A nanobody against a cyanobacterial signal peptidase

The nanobody covered a patch of signal peptidase from Cyanophyceae formed by helices and an adjoining strand. Leucines, a tryptophan and a methionine made much of this surface hydrophobic, while glutamines and a few charged residues supplied polar groups.

Target sequence: MVVPFDTRLLDEVLVEQQENREQERQQVLQQVLAWLEQSGSHYGIDSAYIFGSVLRPGRFHDGSDVDLGVETMHSVKQIEAIAALSMALLREVDIVDLRYCHFAHRVREAGLLWMRDS

Starting nanobody: EVQLLESGGGLVQPGGSLRLSCAASGRTLGIFALGWFRQAPGKGREFVATIDWYLGSTYYGDSVKGRFTISRDNSKNTAYLQMNSLRAEDTAVYYCAALVRYTTNVGDESKYAYWGQGTQVTVSS

Backbone model:
Amino acid sequence: MVVPFDTRLLDEVLVEQQENREQERQQVLQQVLAWLEQSGSHYGIDSAYIFGSVLRPGRFHDGSDVDLGVETMHSVKQIEAIAALSMALLREVDIVDLRYCHFAHRVREAGLLWMRDS
Amino acid sequence: EVQLLESGGGLVQPGGSLRLSCAASGRTLGIFALGWFRQAPGKGREFVATIDWYLGSTYYGDSVKGRFTISRDNSKNTAYLQMNSLRAEDTAVYYCAALVRYTTNVGDESKYAYWGQGTQVTVSS
């Protein structure tokens, strides 16, 4: 005897997982913005672009990195900044100095700009 | 490089409703937020509402809070302003505007890089 498969419970689980991933994406993005505001000056960051999957609903999940392109920073503190933000987010983080990056134009075109208010 | 097109303005009676639309085109990937300002004759621009593109946060001016609702459709690069319980004081040209950087000071018109042409809303008997 085969009972018809009821997809309603599976559909509810899938919708809840999507909502949880979206909430995580938004929380991570807010954490990056807060970190830039609260800690960015320590690393010489006055202007940065957030880019990659954290900006895109449906593309951000548990294994996703966070990508940051900075217009300014203290170059000697770049590794420290990566470690600090990675610890704050419990995620892998990449911080690229856009002054020395040949794909900087792509980051500036598609990224979310953060700037310190004057 | 960003163009904003407002629609939905018009003449409406007090207590009535209108829905404004703002469609963004061009280089839209860098848009952080779309918002609305309004300007009555002889007055400066007044902040009405803004919705951000990434977090869905909504912000309202004190004079419209509770009566106006801002929403978005990211697949169409469009923001909507639902204006309910309209009053004569709401009569103004409504301008769509775009933020292309993150800011928490969304009521400051000087932060908005791109502006639409405006749409007239007239609330009259």

The structures and effects described here were predicted by a model, and none was tested in the laboratory. Residues are numbered sequentially along each chain, without an antibody numbering scheme. Each step mutated the binder and was compared with the baseline, the best design up to that point.

Step 1. Y54L replaced a CDR2 tyrosine that lay against target Leu29, Leu55 and Leu112 and hydrogen-bonded through its backbone to target Arg25. Predicted affinity decreased. Leucine kept the backbone bond but reached only Leu112 of the three leucines, suggesting that the broad ring was needed to span them.

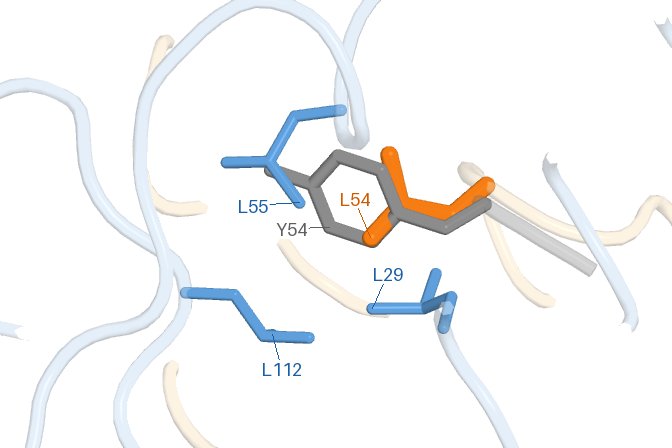
Y54L beside target Leu29, Leu55 and Leu112, with the old side chain gray, the new one orange and target residues blue. Here and below, any dashes link polar atoms that lie close in one sampled model; the text goes by what most predictions agree on, which may be fewer bonds.

Step 2. L29G removed a CDR1 side chain that rested on target Ala110. The calculation favored it, and it became the baseline. Gly29 only grazed target Glu109, Ala110 and Gly111, so the benefit may have come from letting the loop settle differently.

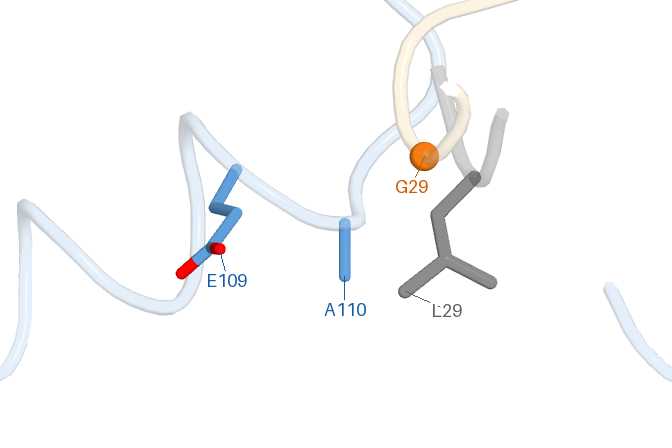
L29G near target Glu109 and Ala110.

Step 3. G29M put a long, flexible side chain in place of that lightly touching glycine. The variant was inferior by the score. Met29 leaned on target Ala110, and binder Arg27 gained contact with target Glu109. Since both leucine and methionine trailed glycine, bulk here probably cost more than its contacts returned.

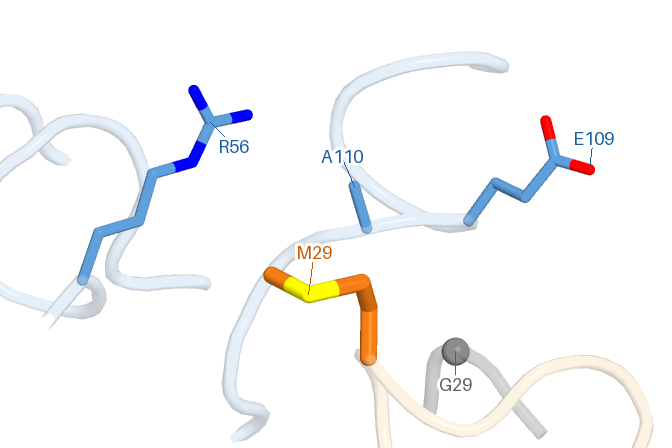
G29M with target Arg56, Glu109 and Ala110.

Step 4. W53G removed a CDR2 tryptophan that had no stable target contact. Predicted affinity increased, and the mutation was carried forward. Gly53 made no lasting contact either, and binder Tyr102 lost its packing against target Trp114, so the contacts did not explain the gain.

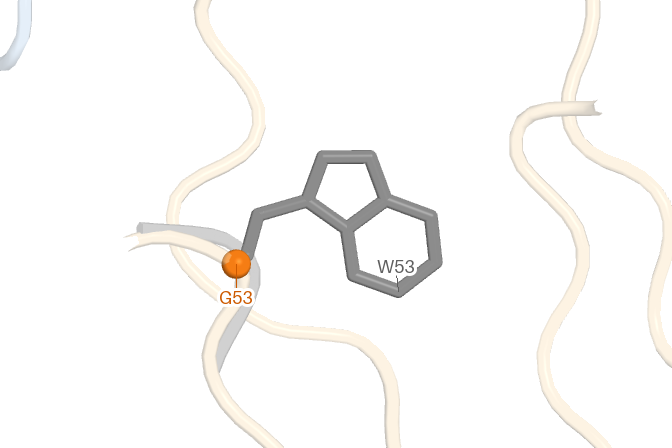
W53G, with no target residue near enough to draw.

Step 5. L55V shortened the CDR2 leucine that sat against target Gln26, Leu29 and Gln30. It was expected to reduce affinity greatly. Valine retained only Gln26, apparently lacking the reach to cover the next turn of the helix.

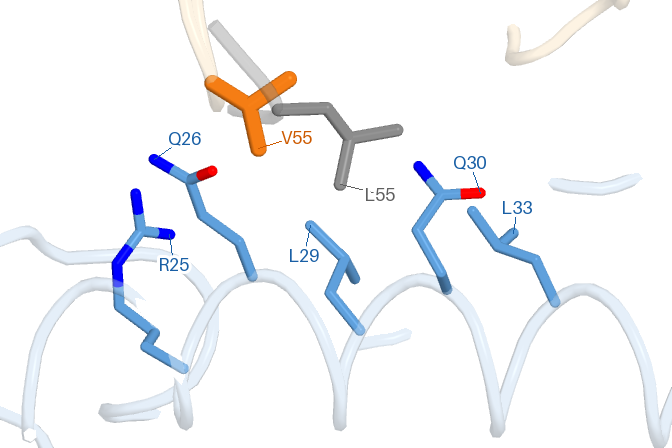
L55V facing target Arg25, Gln26, Leu29, Gln30 and Leu33.

Step 6. Y54V replaced the tyrosine, which in this baseline touched target Leu55 and Leu112 and bonded to target Arg25. The calculation strongly disfavored it. Val54 kept only the backbone bond, and binder Leu55 lost target Gln30. Binder Tyr102 gained target Leu112 and binder Lys111 formed a salt bridge with target Asp117, but these evidently could not offset the lost packing.

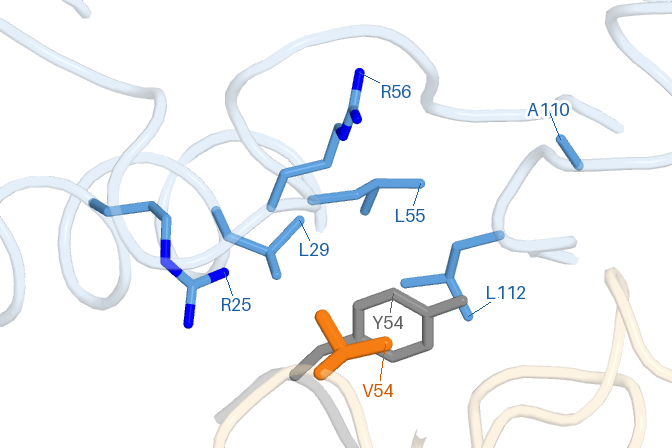
Y54V among target Arg25, Leu29, Leu55, Arg56, Ala110 and Leu112.

Step 7. G29D+F32L+L55F changed the glycine that brushed target Glu109 through Gly111, the CDR1 phenylalanine on target Leu112, and the leucine on target Gln26, Leu29 and Gln30. Predicted affinity decreased sharply. The variant could not be placed reliably on the target, and no single mutation could be blamed.

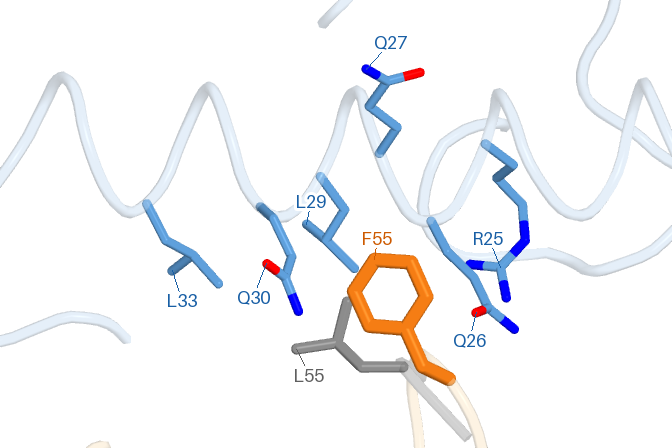
L55F, with the variant overlaid on the baseline pose, near target Arg25, Gln26, Gln27, Leu29, Gln30 and Leu33.

Step 8. Y102H altered a CDR3 tyrosine that contacted target Leu33 and shared a backbone-to-backbone hydrogen bond with target Leu113. By the score, the result was inferior. Histidine kept both interactions, leaving no lost contact to explain this, though its smaller, more polar ring may have suited the leucine less well.

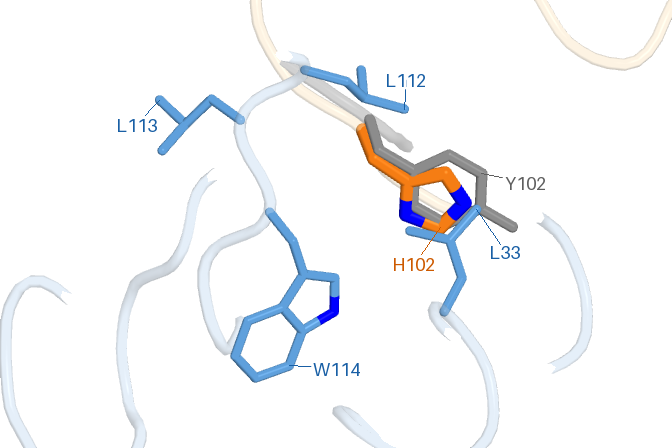
Y102H beside target Leu33, Leu112, Leu113 and Trp114.

Step 9. L55I+V100L+R101I changed the leucine on target Gln26, Leu29 and Gln30, along with two CDR3 residues. Val100 skimmed target Leu113, while Arg101 lay against it, hydrogen-bonded to the backbone of target Met115 and formed a salt bridge with target Asp117. The combination was expected to reduce affinity substantially. Ile55 lost Gln26, Leu100 remained peripheral, and Ile101 touched Leu113 and Met115 without either polar bond. Losses at both 55 and 101 may have contributed.

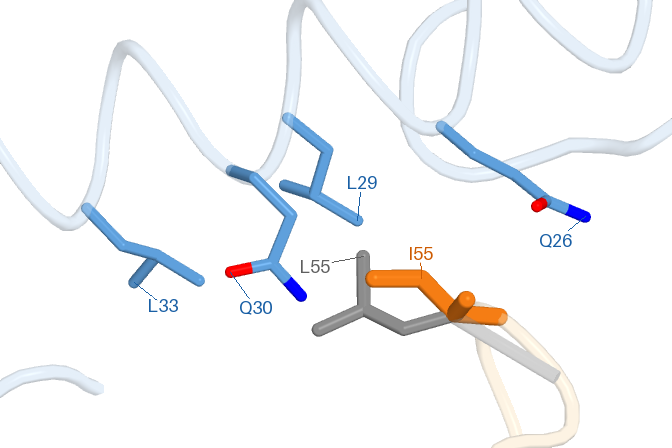
L55I against target Gln26, Leu29, Gln30 and Leu33.

Step 10. G30E+V100I+R101E altered the same CDR3 pair beside target Leu113, plus Gly30, whose backbone bonded to that of target Glu109. The set was heavily disfavored by the calculation. No dependable binding pose emerged. Glu101 could have been repelled by target Asp117, but its effect was not isolated.

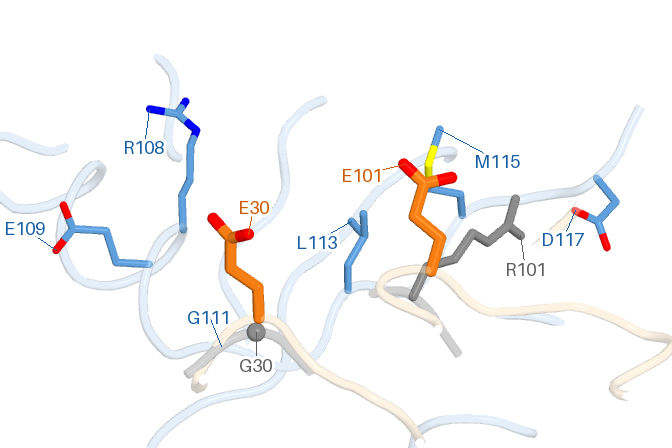
R101E and G30E, overlaid on the baseline pose, with target Arg108, Glu109, Gly111, Leu113, Met115 and Asp117.

Step 11. G56L+R101P+Y102W replaced a glycine grazing target Gln26, the arginine paired with target Asp117, and the tyrosine on target Leu33. A large decrease in predicted affinity followed. Leu56 had no stable contact, and Pro101 kept only target Leu113. Trp102 held its backbone bond and reached target Leu33, Glu37 and Trp114, but losing the arginine's polar bonds or stiffening the loop with proline may have outweighed this wider coverage.

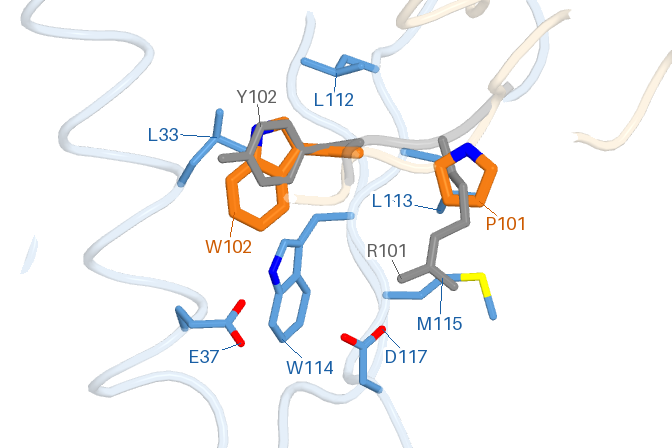
Y102W and R101P with target Leu33, Glu37, Leu112, Leu113, Trp114, Met115 and Asp117.

Step 12. I31L+F32W+G107A enlarged the ring resting on target Leu112 and changed two residues without steady target contacts. This design was superior by the score and became the baseline. Trp32 stayed on Leu112, while Leu31 and Ala107 still made no lasting contact. The larger ring may have covered the leucine better, although effects of the other two mutations on loop shape were also possible.

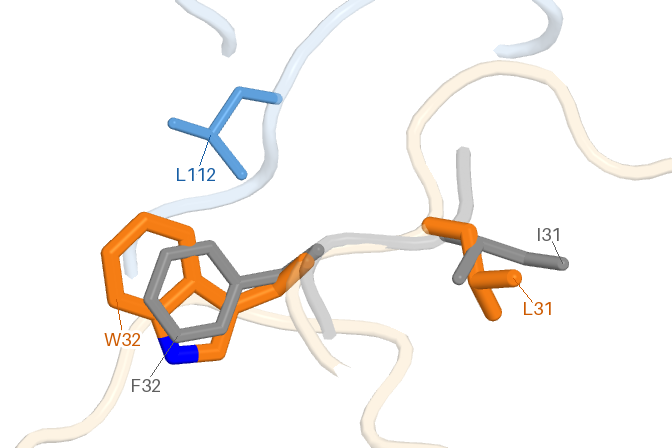
F32W and I31L near target Leu112.

Step 13. Y54Q+Y102S+K111L replaced the tyrosine on the three target leucines, the tyrosine now touching target Leu33 and Trp114, and a lysine that just reached target Asp117. Predicted affinity decreased markedly. Both backbone bonds survived, Gln54 added a hydrogen bond to target Arg25, and binder Thr103 added one to Asp117. However, packing on target Leu33, Leu55 and Leu112 was lost at the former tyrosines, and Leu111 had no steady partner. Extra polar bonds seemed a poor exchange for aromatic coverage.

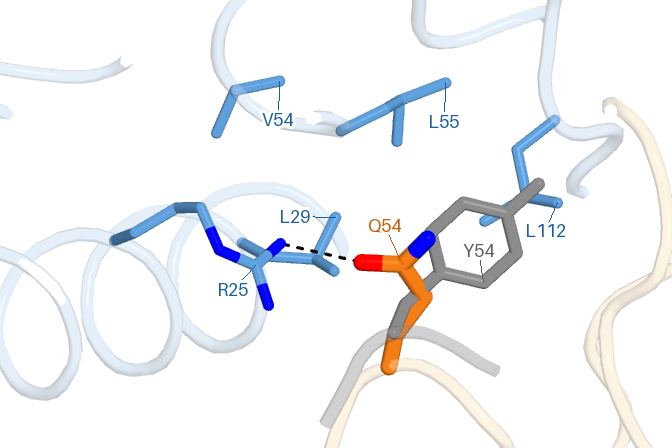
Y54Q among target Arg25, Leu29, Val54, Leu55 and Leu112.

Step 14. L55Y put an aromatic ring where leucine met target Gln26, Leu29 and Gln30. It was far inferior by the score. Tyr55 kept all three contacts and hydrogen-bonded to the Gln30 backbone, while binder Tyr102 gained target Leu112. The contacts did not account for the result; the rigid ring may have fitted the helix awkwardly.

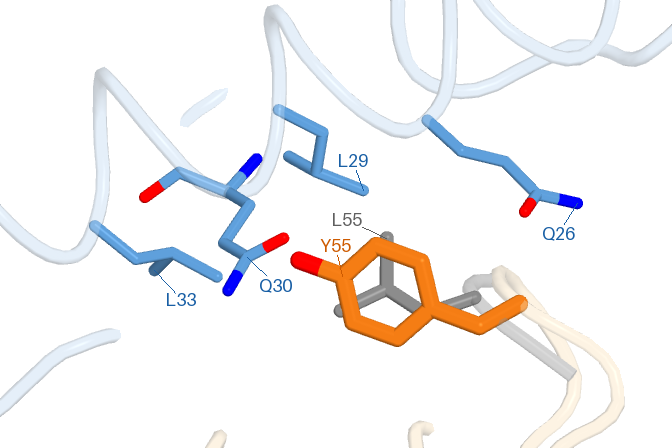
L55Y facing target Gln26, Leu29, Gln30 and Leu33.

Step 15. Y54G removed the side chain spanning target Leu29, Leu55 and Leu112. The mutation was expected to reduce affinity severely. The model found no reliable pose, consistent with the tyrosine acting as an anchor.

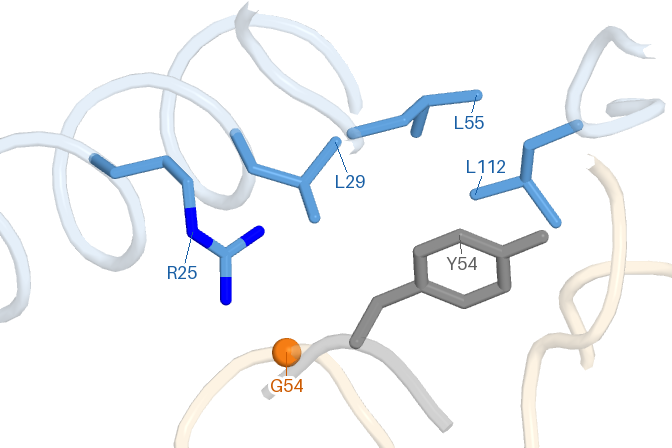
Y54G with target Arg25, Leu29, Leu55 and Leu112.

Step 16. N105D introduced a negative charge at a CDR3 position with no stable target contact. Predicted affinity was essentially unchanged, and the baseline kept Asn105. Aspartate also found no partner, which probably explained the indifference.

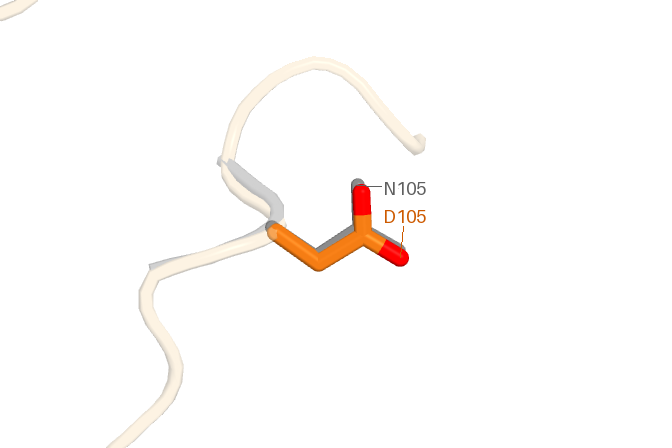
N105D, with no target residue close enough to show.

Step 17. R101L replaced the arginine that lay along target Leu113 and Met115 and paired with target Asp117. The calculation disfavored the change. Leucine kept only Leu113, suggesting that arginine's length and charge were useful here.

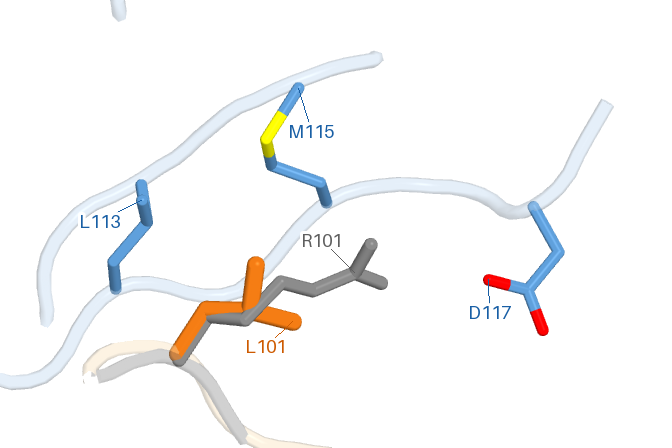
R101L beside target Leu113, Met115 and Asp117.

The best design carried L29G+I31L+F32W+W53G+G107A, from steps 2, 4 and 12. It was far superior to the starting nanobody by the score, and its interface was confidently predicted.

Final nanobody: EVQLLESGGGLVQPGGSLRLSCAASGRTGGLWALGWFRQAPGKGREFVATIDGYLGSTYYGDSVKGRFTISRDNSKNTAYLQMNSLRAEDTAVYYCAALVRYTTNVADESKYAYWGQGTQVTVSS

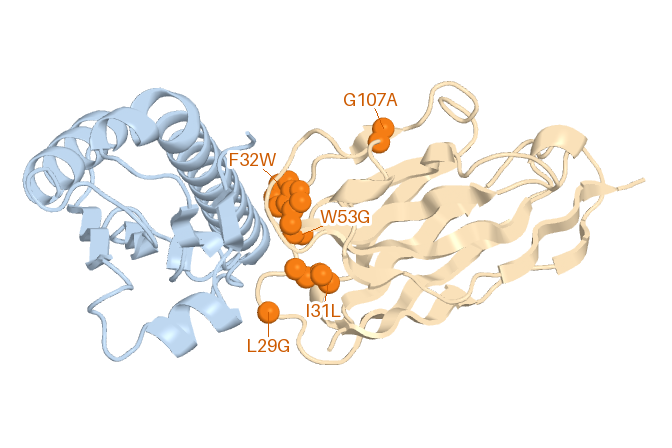
The final complex, with the target pale blue, the binder pale orange and side chains that differ from the start as orange spheres.

The predictions favored an interface carried by four binder residues present from the start. Position 54 called for a broad ring, with tyrosine spanning target Leu29, Leu55 and Leu112. At position 55, leucine suited the helix at target Gln26, Leu29 and Gln30 much better than the shorter valine or bulkier tyrosine. Arg101 supplied a long, positive side chain that lay along the target strand and reached Asp117. Tyr102 combined aromatic packing on target Leu33 and Trp114 with a backbone bond to target Leu113.

Around this core, binder Arg27 rested on target Glu109, and the calculation favored glycine at binder positions 29 and 53. Trp32 over target Leu112 was favored as part of a set with Leu31 and Ala107. The predictions argued against shrinking either core tyrosine, resizing binder Leu55, removing the charge of Arg101 or restoring bulk at binder position 29, even when such mutations brought new contacts.